# A helical minibinder against a fungal methyltransferase

The binder covered a largely hydrophobic surface of a Sordariomycetes methyltransferase, made of helices, strands and loops and bordered by charged residues. The long first helix of this 66-residue minibinder lay across the site, with its second helix alongside. All structures and binding effects described here were computed, and none was measured in a laboratory.

Target sequence: MRYLFGSVADWPALFRQAHRACRPGGYVESFEASCVIDSDDGSVAPGSPMNEWGKVFHAAGKKFGRSFRVYEDELQRKGMEEAGFVDIEAWDFKCPLIPWPADPKLKEIGAFSRLALEQDVEGYVLFVWSQVMGWSPQQIHVYIAHLRKQLRDPHVHAFFRMRVVYGKKPETEEPEAGPAAAAAASASA

Starting binder: HDAIDFVFKLFSSFLAIAGLQLMAYKKDDKGNDPEGRKELSEALQEYAERYQSYRKEFREELKKSQ

Predicted complex (target, then binder):
């Protein structure tokens, strides 16, 4: 079971629904991304167009009631724990935004990401920055020009952070003996 | 109003597709799992169709606002 990033208003309710739909002993998988464009080496510079992208989408999510902070606020793990899932495991990934990785498969994924963002960048910025930042068409055009330049710079080692969270519905539903209680009992020192 | 909803869905769908490709790559690296690969391939097809649908609607909304 996979969920779309940034389209959920009530993450705890979503995981409660998933828990209800899941068979005892069954598993649920949640795959989400951060909207923040990041780098490990500082090549996505503070104040650059890529660095501003996530900040504006975070503000847009808050303004329109659709959180883009699922990764940053760990809403997947928290939602699974609150719904009663156990054996919760998470894996973090870095998904390239542009084809800067040497690995051919990662380069290909980065090429897709650049295409997807760049081909619709006018619309993204026009609709979101205008309403969130109050920007004029001239300000939007300048931002897009600088962002396109950054998207084409192979020295910018940009990625989106992503997280997969996996949880099991207990064979028997015992809310008072949830995942935290089981983990605490085994870790007692 | 509806335009901002399409923007959010479009962005989420593009990240979902990129992420599913990354998961498929990681599973190939970790070993052969034909059932898992089939499920990922089906998910990719579904999200690709959603992405193209949202793109079409999004571009229509963009034209209206110009």
């Amino acid at each position: 079971m996979r969920y779309l990033f940034g389209s959920v208003a009530d993450w705890p309710a979503l995981f409660r629904q998933a828990h209800r739909a899941c068979r005892p002993g069954g598993y649920v998988e949640s795959f989400e991304a951060s909207c923040v464009i990041d780098s490990d080496d500082g090549s996505v510079a503070p104040g650059s167009p890529m660095n501003e992208w996530g900040k504006v989408f975070h503000a847009a999510g808050k303004k329109f009631g659709r959180s883009f902070r699922v990764y940053e606020d760990e809403l997947q793990r928290k939602g699974m724990e609150e719904a009663g899932f156990v054996d919760i495991e998470a894996w973090d990934f870095k998904c390239p935004l542009i084809p800067w990785p040497a690995d051919p498969k990662l380069k290909e994924i980065g090429a897709f990401s650049r295409l997807a963002l760049e081909q619709d960048v006018e619309g993204y910025v026009l609709f979101v920055w205008s309403q969130v930042m109050g920007w004029s068409p001239q300000q939007i055009h300048v931002y897009i020009a600088h962002l396109r330049k950054q998207l084409r710079d192979p020295h910018v080692h940009a990625f989106f952070r992503m997280r997969v969270v996996y949880g099991k519905k207990p064979e028997t539903e015992e809310p008072e003996a949830g995942p935290a209680a089981a983990a605490a009992a085994s870790a007692s020192a | 109003h509806d335009a901002i909803d399409f923007v959010f869905k479009l962005f989420s769908s593009f990240l979902a597709i990129a992420g599913l490709q990354l998961m498929a790559y990681k599973k190939d690296d970790k070993g052969n799992d034909p059932e898992g690969r089939k499920e990922l391939s089906e998910a990719l097809q579904e999200y690709a169709e959603r992405y193209q649908s949202y793109r079409k609607e999004f571009r229509e909304e963009l034209k209206k606002s110009q």

Each candidate was made from the running best and compared with it. All changes were in the binder.

## Along the first helix

The first candidate carried L15M, in the middle of helix 1, where leucine touched target Phe5, Ala33, Phe160 and Met162. Relative to the running best, predicted binding stayed about the same, and the change was not kept. Methionine reached target Tyr3 but gave up Ala33 and Met162, apparently an even trade for a flexible side chain of similar size.

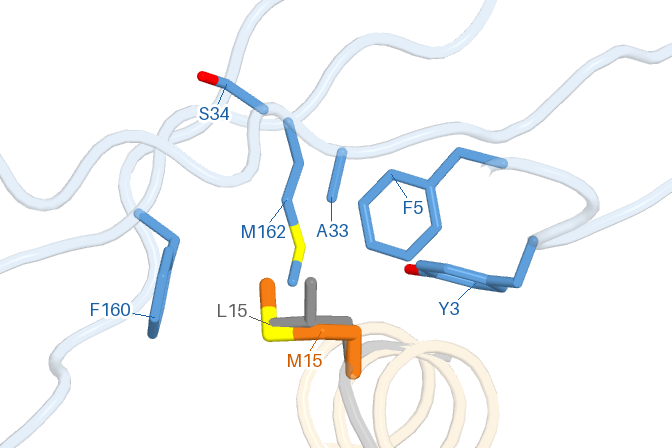
L15M near target Tyr3, Phe5, Ala33, Phe160 and Met162, with the old side chain gray, the new one orange and target residues blue. Each close-up shows one of several predicted models, with close polar atoms joined by dashes; the description keeps to bonds found in a majority of the models.

D29K reversed a charge late in helix 1, where aspartate had no steady contact with the target. If tested, it was expected to come out ahead, and it became the running best. Lysine made no steady contact either, although binder Val7 gained target Val128. The contacts did not clearly explain the gain.

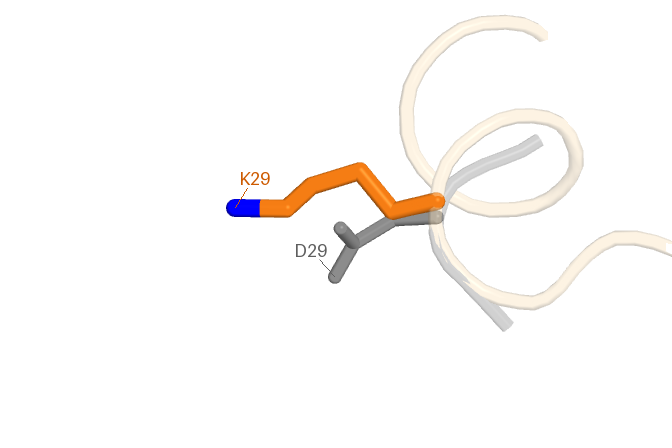
D29K, with no target residue close enough to be drawn.

V7Y+Q21M altered two distant parts of helix 1. Val7 sat against target Phe57, Tyr124, Phe127 and Val128, while Gln21 touched target Ile109. Adding the pair was predicted to make binding much weaker, and it was dropped. Tyr7 gained target Gly123 but lost Phe57 and Val128, and Met21 added target Phe112. The backbone of binder Phe11 gained a hydrogen bond to target Tyr124, but binder Phe58 lost target Asp120, Gly123 and Phe127. The bulky tyrosine may have crowded helix 2, though neither change was tested alone.

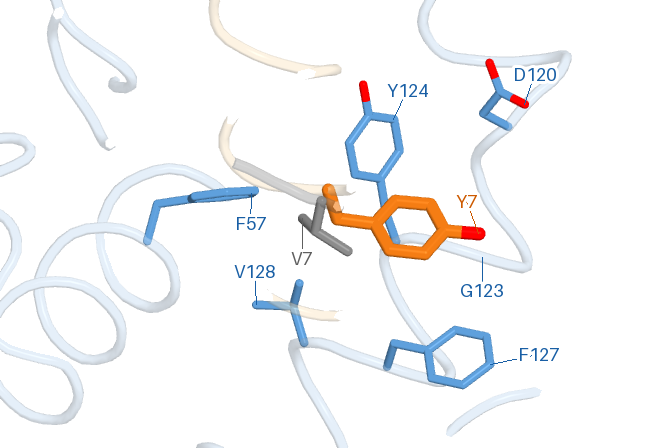
V7Y among target Phe57, Gly123, Tyr124, Phe127 and Val128.

S12L+A18H enlarged two small residues of helix 1. Ser12 touched target Phe5 and hydrogen-bonded to its backbone, and Ala18 rested on target Phe112. In this binder, the pair sharply reduced predicted binding and was discarded. The binder could not be placed reliably, so no new contacts could be read. A lost hydrogen bond or a histidine forced into a tight space were both possible causes.

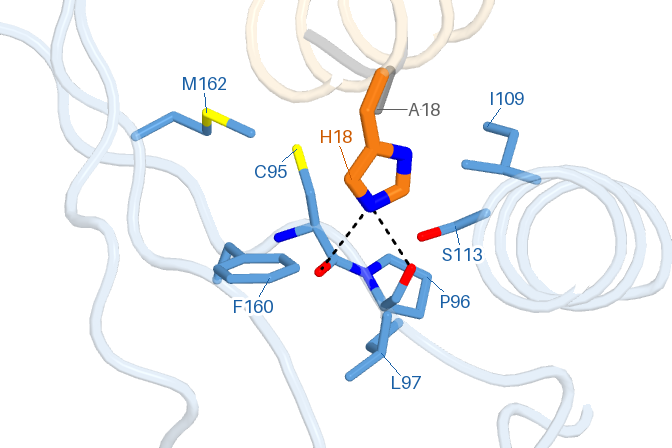
A18H near target Cys95, Pro96, Ile109, Ser113 and Phe160.

## The rim of the interface

K26R+S65W changed both helices. Lys26 lay against target Phe93, while Ser65, near the binder's C-terminus, only grazed target Leu126 and Phe127. With both changes, the binder was predicted to rank above the running best, and it took over that role. Arg26 kept Phe93, and Trp65 settled onto Leu126, Phe127 and Gln131, although binder Phe8 lost target Phe64. The broad indole ring plausibly covered surface that serine had left exposed, but its share of the gain was not isolated.

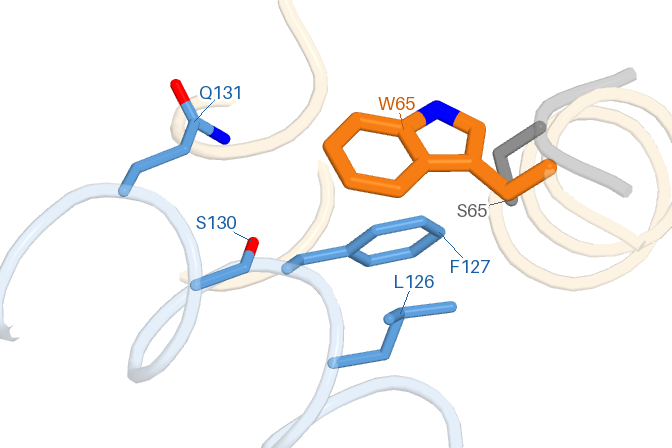
S65W beside target Leu126, Phe127, Ser130 and Gln131.

R55Y replaced a helix 2 arginine that touched target Gln119 and formed a salt bridge with target Asp120. Predicted binding deteriorated severely relative to the running best, and arginine stayed. No trustworthy bound arrangement emerged. Neutral tyrosine could not form the salt bridge, which suggested that this charge pair helped position helix 2.

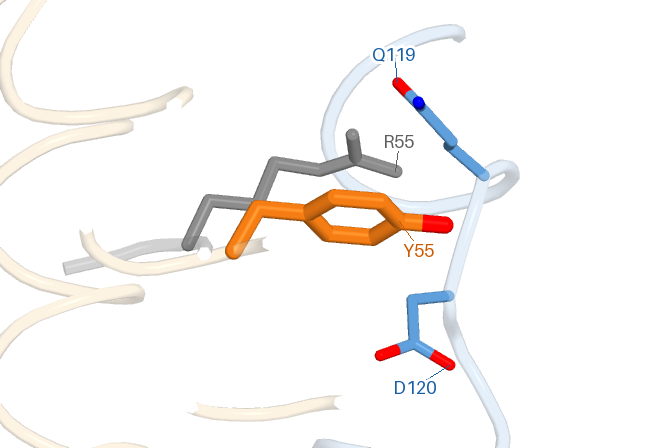
R55Y beside target Gln119 and Asp120.

Y25H shortened a helix 1 side chain that hydrogen-bonded to target Asp103 and also touched target Lys105 and Leu106. If tested, it was expected to finish about level with the running best, so it was not adopted. Histidine kept only Lys105, while binder Phe11 gained target Phe68 and binder Met23 gained target Val164. Either those gains compensated or the peripheral hydrogen bond contributed little.

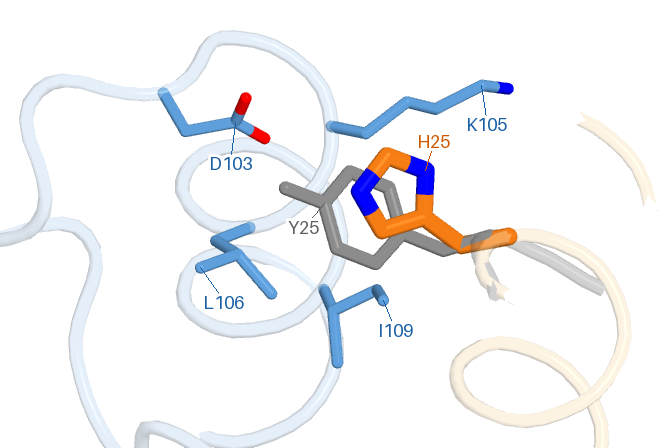
Y25H near target Asp103, Lys105, Leu106 and Ile109.

## The central stretch and its surroundings

A16V+E61Q changed Ala16 in helix 1, which touched target Phe5, and Glu61 in helix 2, which lay against target Phe127. Adding these was predicted to weaken binding greatly, and neither was kept. Val16 had no steady contact, and Gln61 merely brushed Phe127. Binder Phe8 regained target Phe64, but binder Phe58 lost target Tyr124 and binder Trp65 lost target Gln131. Branched valine suits helices less well than alanine, and glutamine removed a charge, so either could have unsettled the fit.

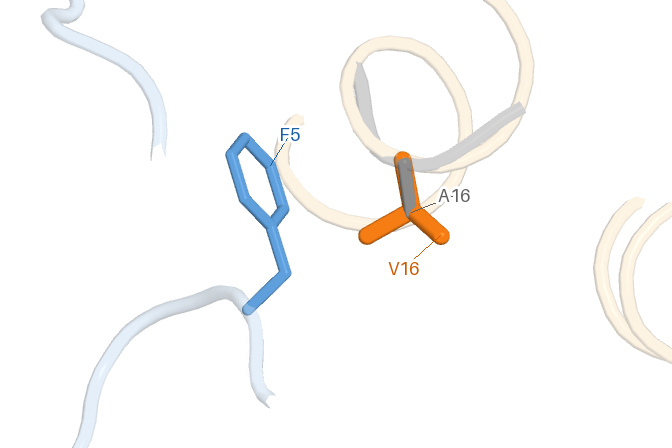
A16V beside target Phe5.

F14R put a charge midway along helix 1, where phenylalanine nestled against target Ser113, Ala116 and Leu117. In this binder, it greatly reduced predicted binding and was set aside. Arginine kept Ala116 and Leu117 and hydrogen-bonded to the Ser113 backbone. However, binder Ile4, Phe11 and Ala18 lost target Gln131, Phe160 and Phe112, respectively. The hydrogen bond probably could not repay the cost of placing a charge in this mostly nonpolar spot.

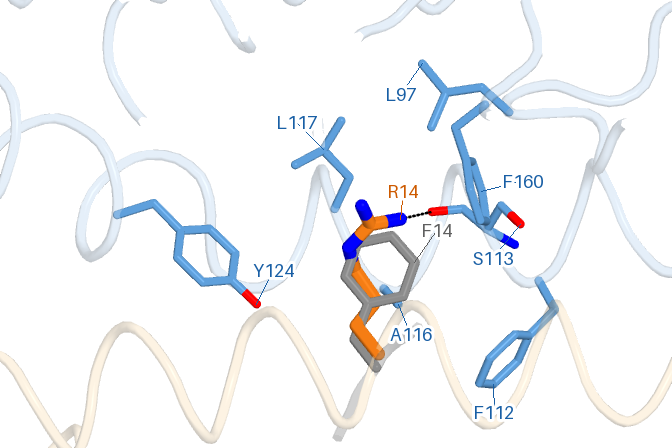
F14R among target Phe112, Ser113, Ala116, Leu117 and Phe160.

L22V trimmed a helix 1 leucine that touched target Phe93, Cys95 and Ile109. With valine, the binder was predicted to rank above the running best and replaced it. Valine kept the same partners, binder Met23 gained target Trp91 and Val164, and binder Arg26 moved from target Phe93 to Trp91. The shorter side chain may have let this part of the helix settle better against the target's strands.

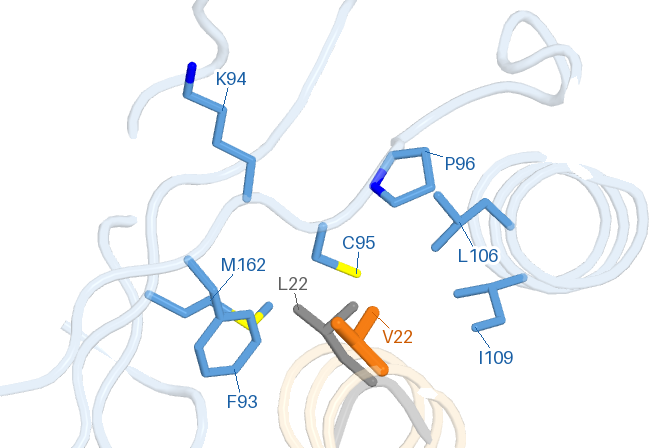
L22V among target Phe93, Cys95, Leu106 and Ile109.

## The N-terminal turns and the aromatic patch

S12F returned to Ser12, which by then had no steady target contact. Relative to the running best, predicted binding was essentially unchanged, and serine was retained. Phenylalanine reached target Phe68, so the position apparently had room for bulk. This hinted that A18H had been the harmful half of the earlier pair, although both the side chain and the background differed.

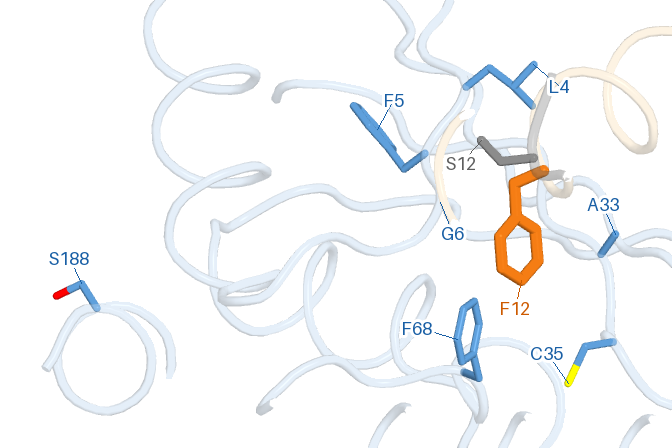
S12F near target Phe5, Gly6, Cys35 and Phe68.

A3M lengthened an alanine at the start of helix 1 that touched target Phe127. If tested, it was expected to come out roughly level with the running best, which stayed in place. Methionine still touched only Phe127. Binder Ile4 traded target Val128 and Gln131 for Phe68 and Phe127, and binder Arg55 lost some packing against target Asp120. The extra length seemed only to reshuffle contacts.

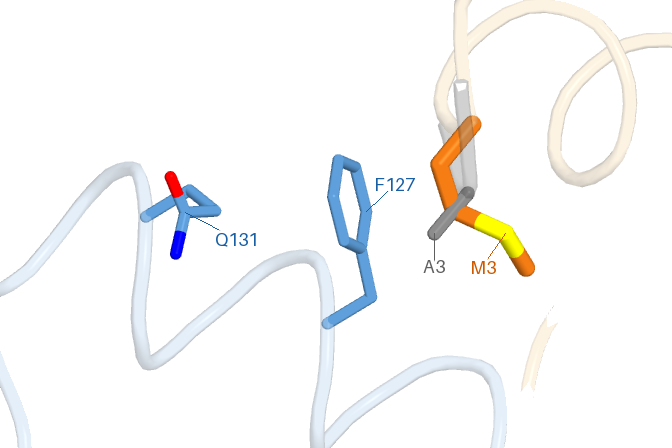
A3M beside target Phe127 and Gln131.

F11Y+E61N changed Phe11, which sat among target Cys35, Trp53, Phe57, Tyr124 and Phe160, and Glu61, which touched target Phe127. Adding the pair was predicted to make binding weaker, and it was not carried forward. Tyr11 hydrogen-bonded to Trp53 but lost Phe160. Asn61 made no steady contact, while binder Ile4 gained Phe127. The hydroxyl may have fitted the pocket poorly, or the loss of glutamate may have mattered, as both variants lacking it had fared worse.

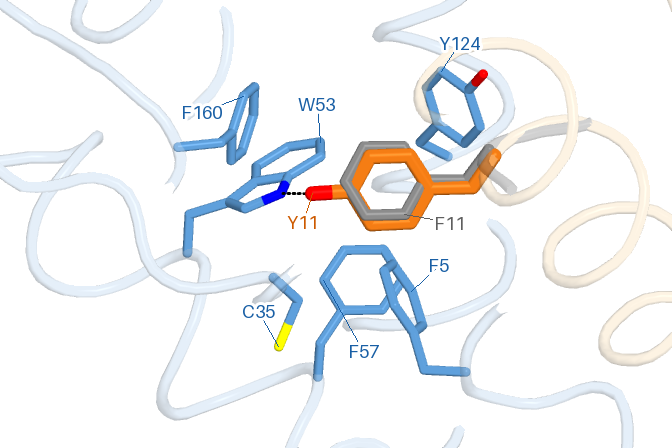
F11Y among target Cys35, Trp53, Phe57, Tyr124 and Phe160.

V7L slightly enlarged the valine lodged against target Phe57, Tyr124, Phe127 and Val128. In this binder, it reduced predicted binding, so valine remained. Leucine kept the same partners, but binder Ile4 exchanged target Val128 and Gln131 for Phe127, and binder Phe58 lost target Asp120. Together with the earlier tyrosine, this suggested a snug site where extra bulk displaced neighbors.

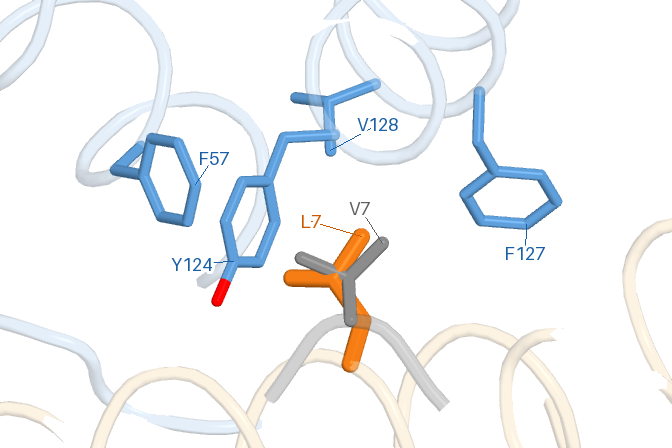
V7L among target Phe57, Tyr124, Phe127 and Val128.

L10P replaced a helix 1 leucine that lay against target Asp120 and Tyr124. With proline, the binder was predicted to rank below the running best, and the change was dropped. Proline only skimmed Tyr124. Binder Ala3 lost target Phe127, binder Ile4 lost target Gln131, and binder Arg55 lost some packing against Asp120. Lacking a backbone amide hydrogen, proline probably distorted the helix as well as covering less surface.

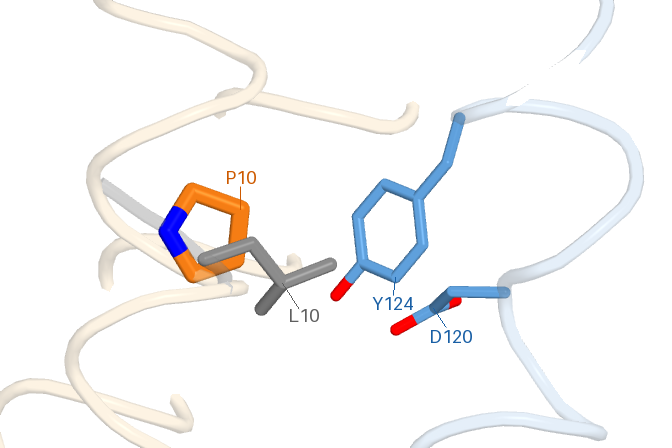
L10P beside target Asp120 and Tyr124.

## What the target favored

The best design carried L22V+K26R+D29K+S65W. It was predicted to bind far better than the start, with a confidently modelled interface.

Final binder: HDAIDFVFKLFSSFLAIAGLQVMAYRKDKKGNDPEGRKELSEALQEYAERYQSYRKEFREELKKWQ

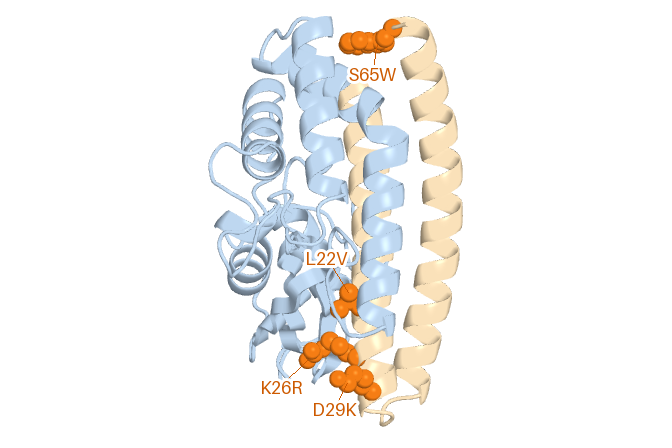
The final complex, with the target pale blue, the binder pale orange and side chains that differ from the start as orange spheres.

The predictions favored a closely fitted hydrophobic face on binder helix 1: compact valines at 7 and 22, leucine at 10, and phenylalanines at 11 and 14, although the evidence at 11 came from a paired change. On helix 2, they favored Arg55 opposite target Asp120, with Phe58 and Trp65 covering target Phe127 and its neighbors. Trp65 was supported only together with Arg26, and the benefit of Lys29 remained unexplained.

Binder positions 3, 12, 15 and 25 tolerated single changes without predicted gain. The predictions argued against extra bulk at 7, proline at 10, a positive charge at 14 and removal of the salt bridge at 55. Less certainly, they favored keeping Ala16, Ala18 and Glu61.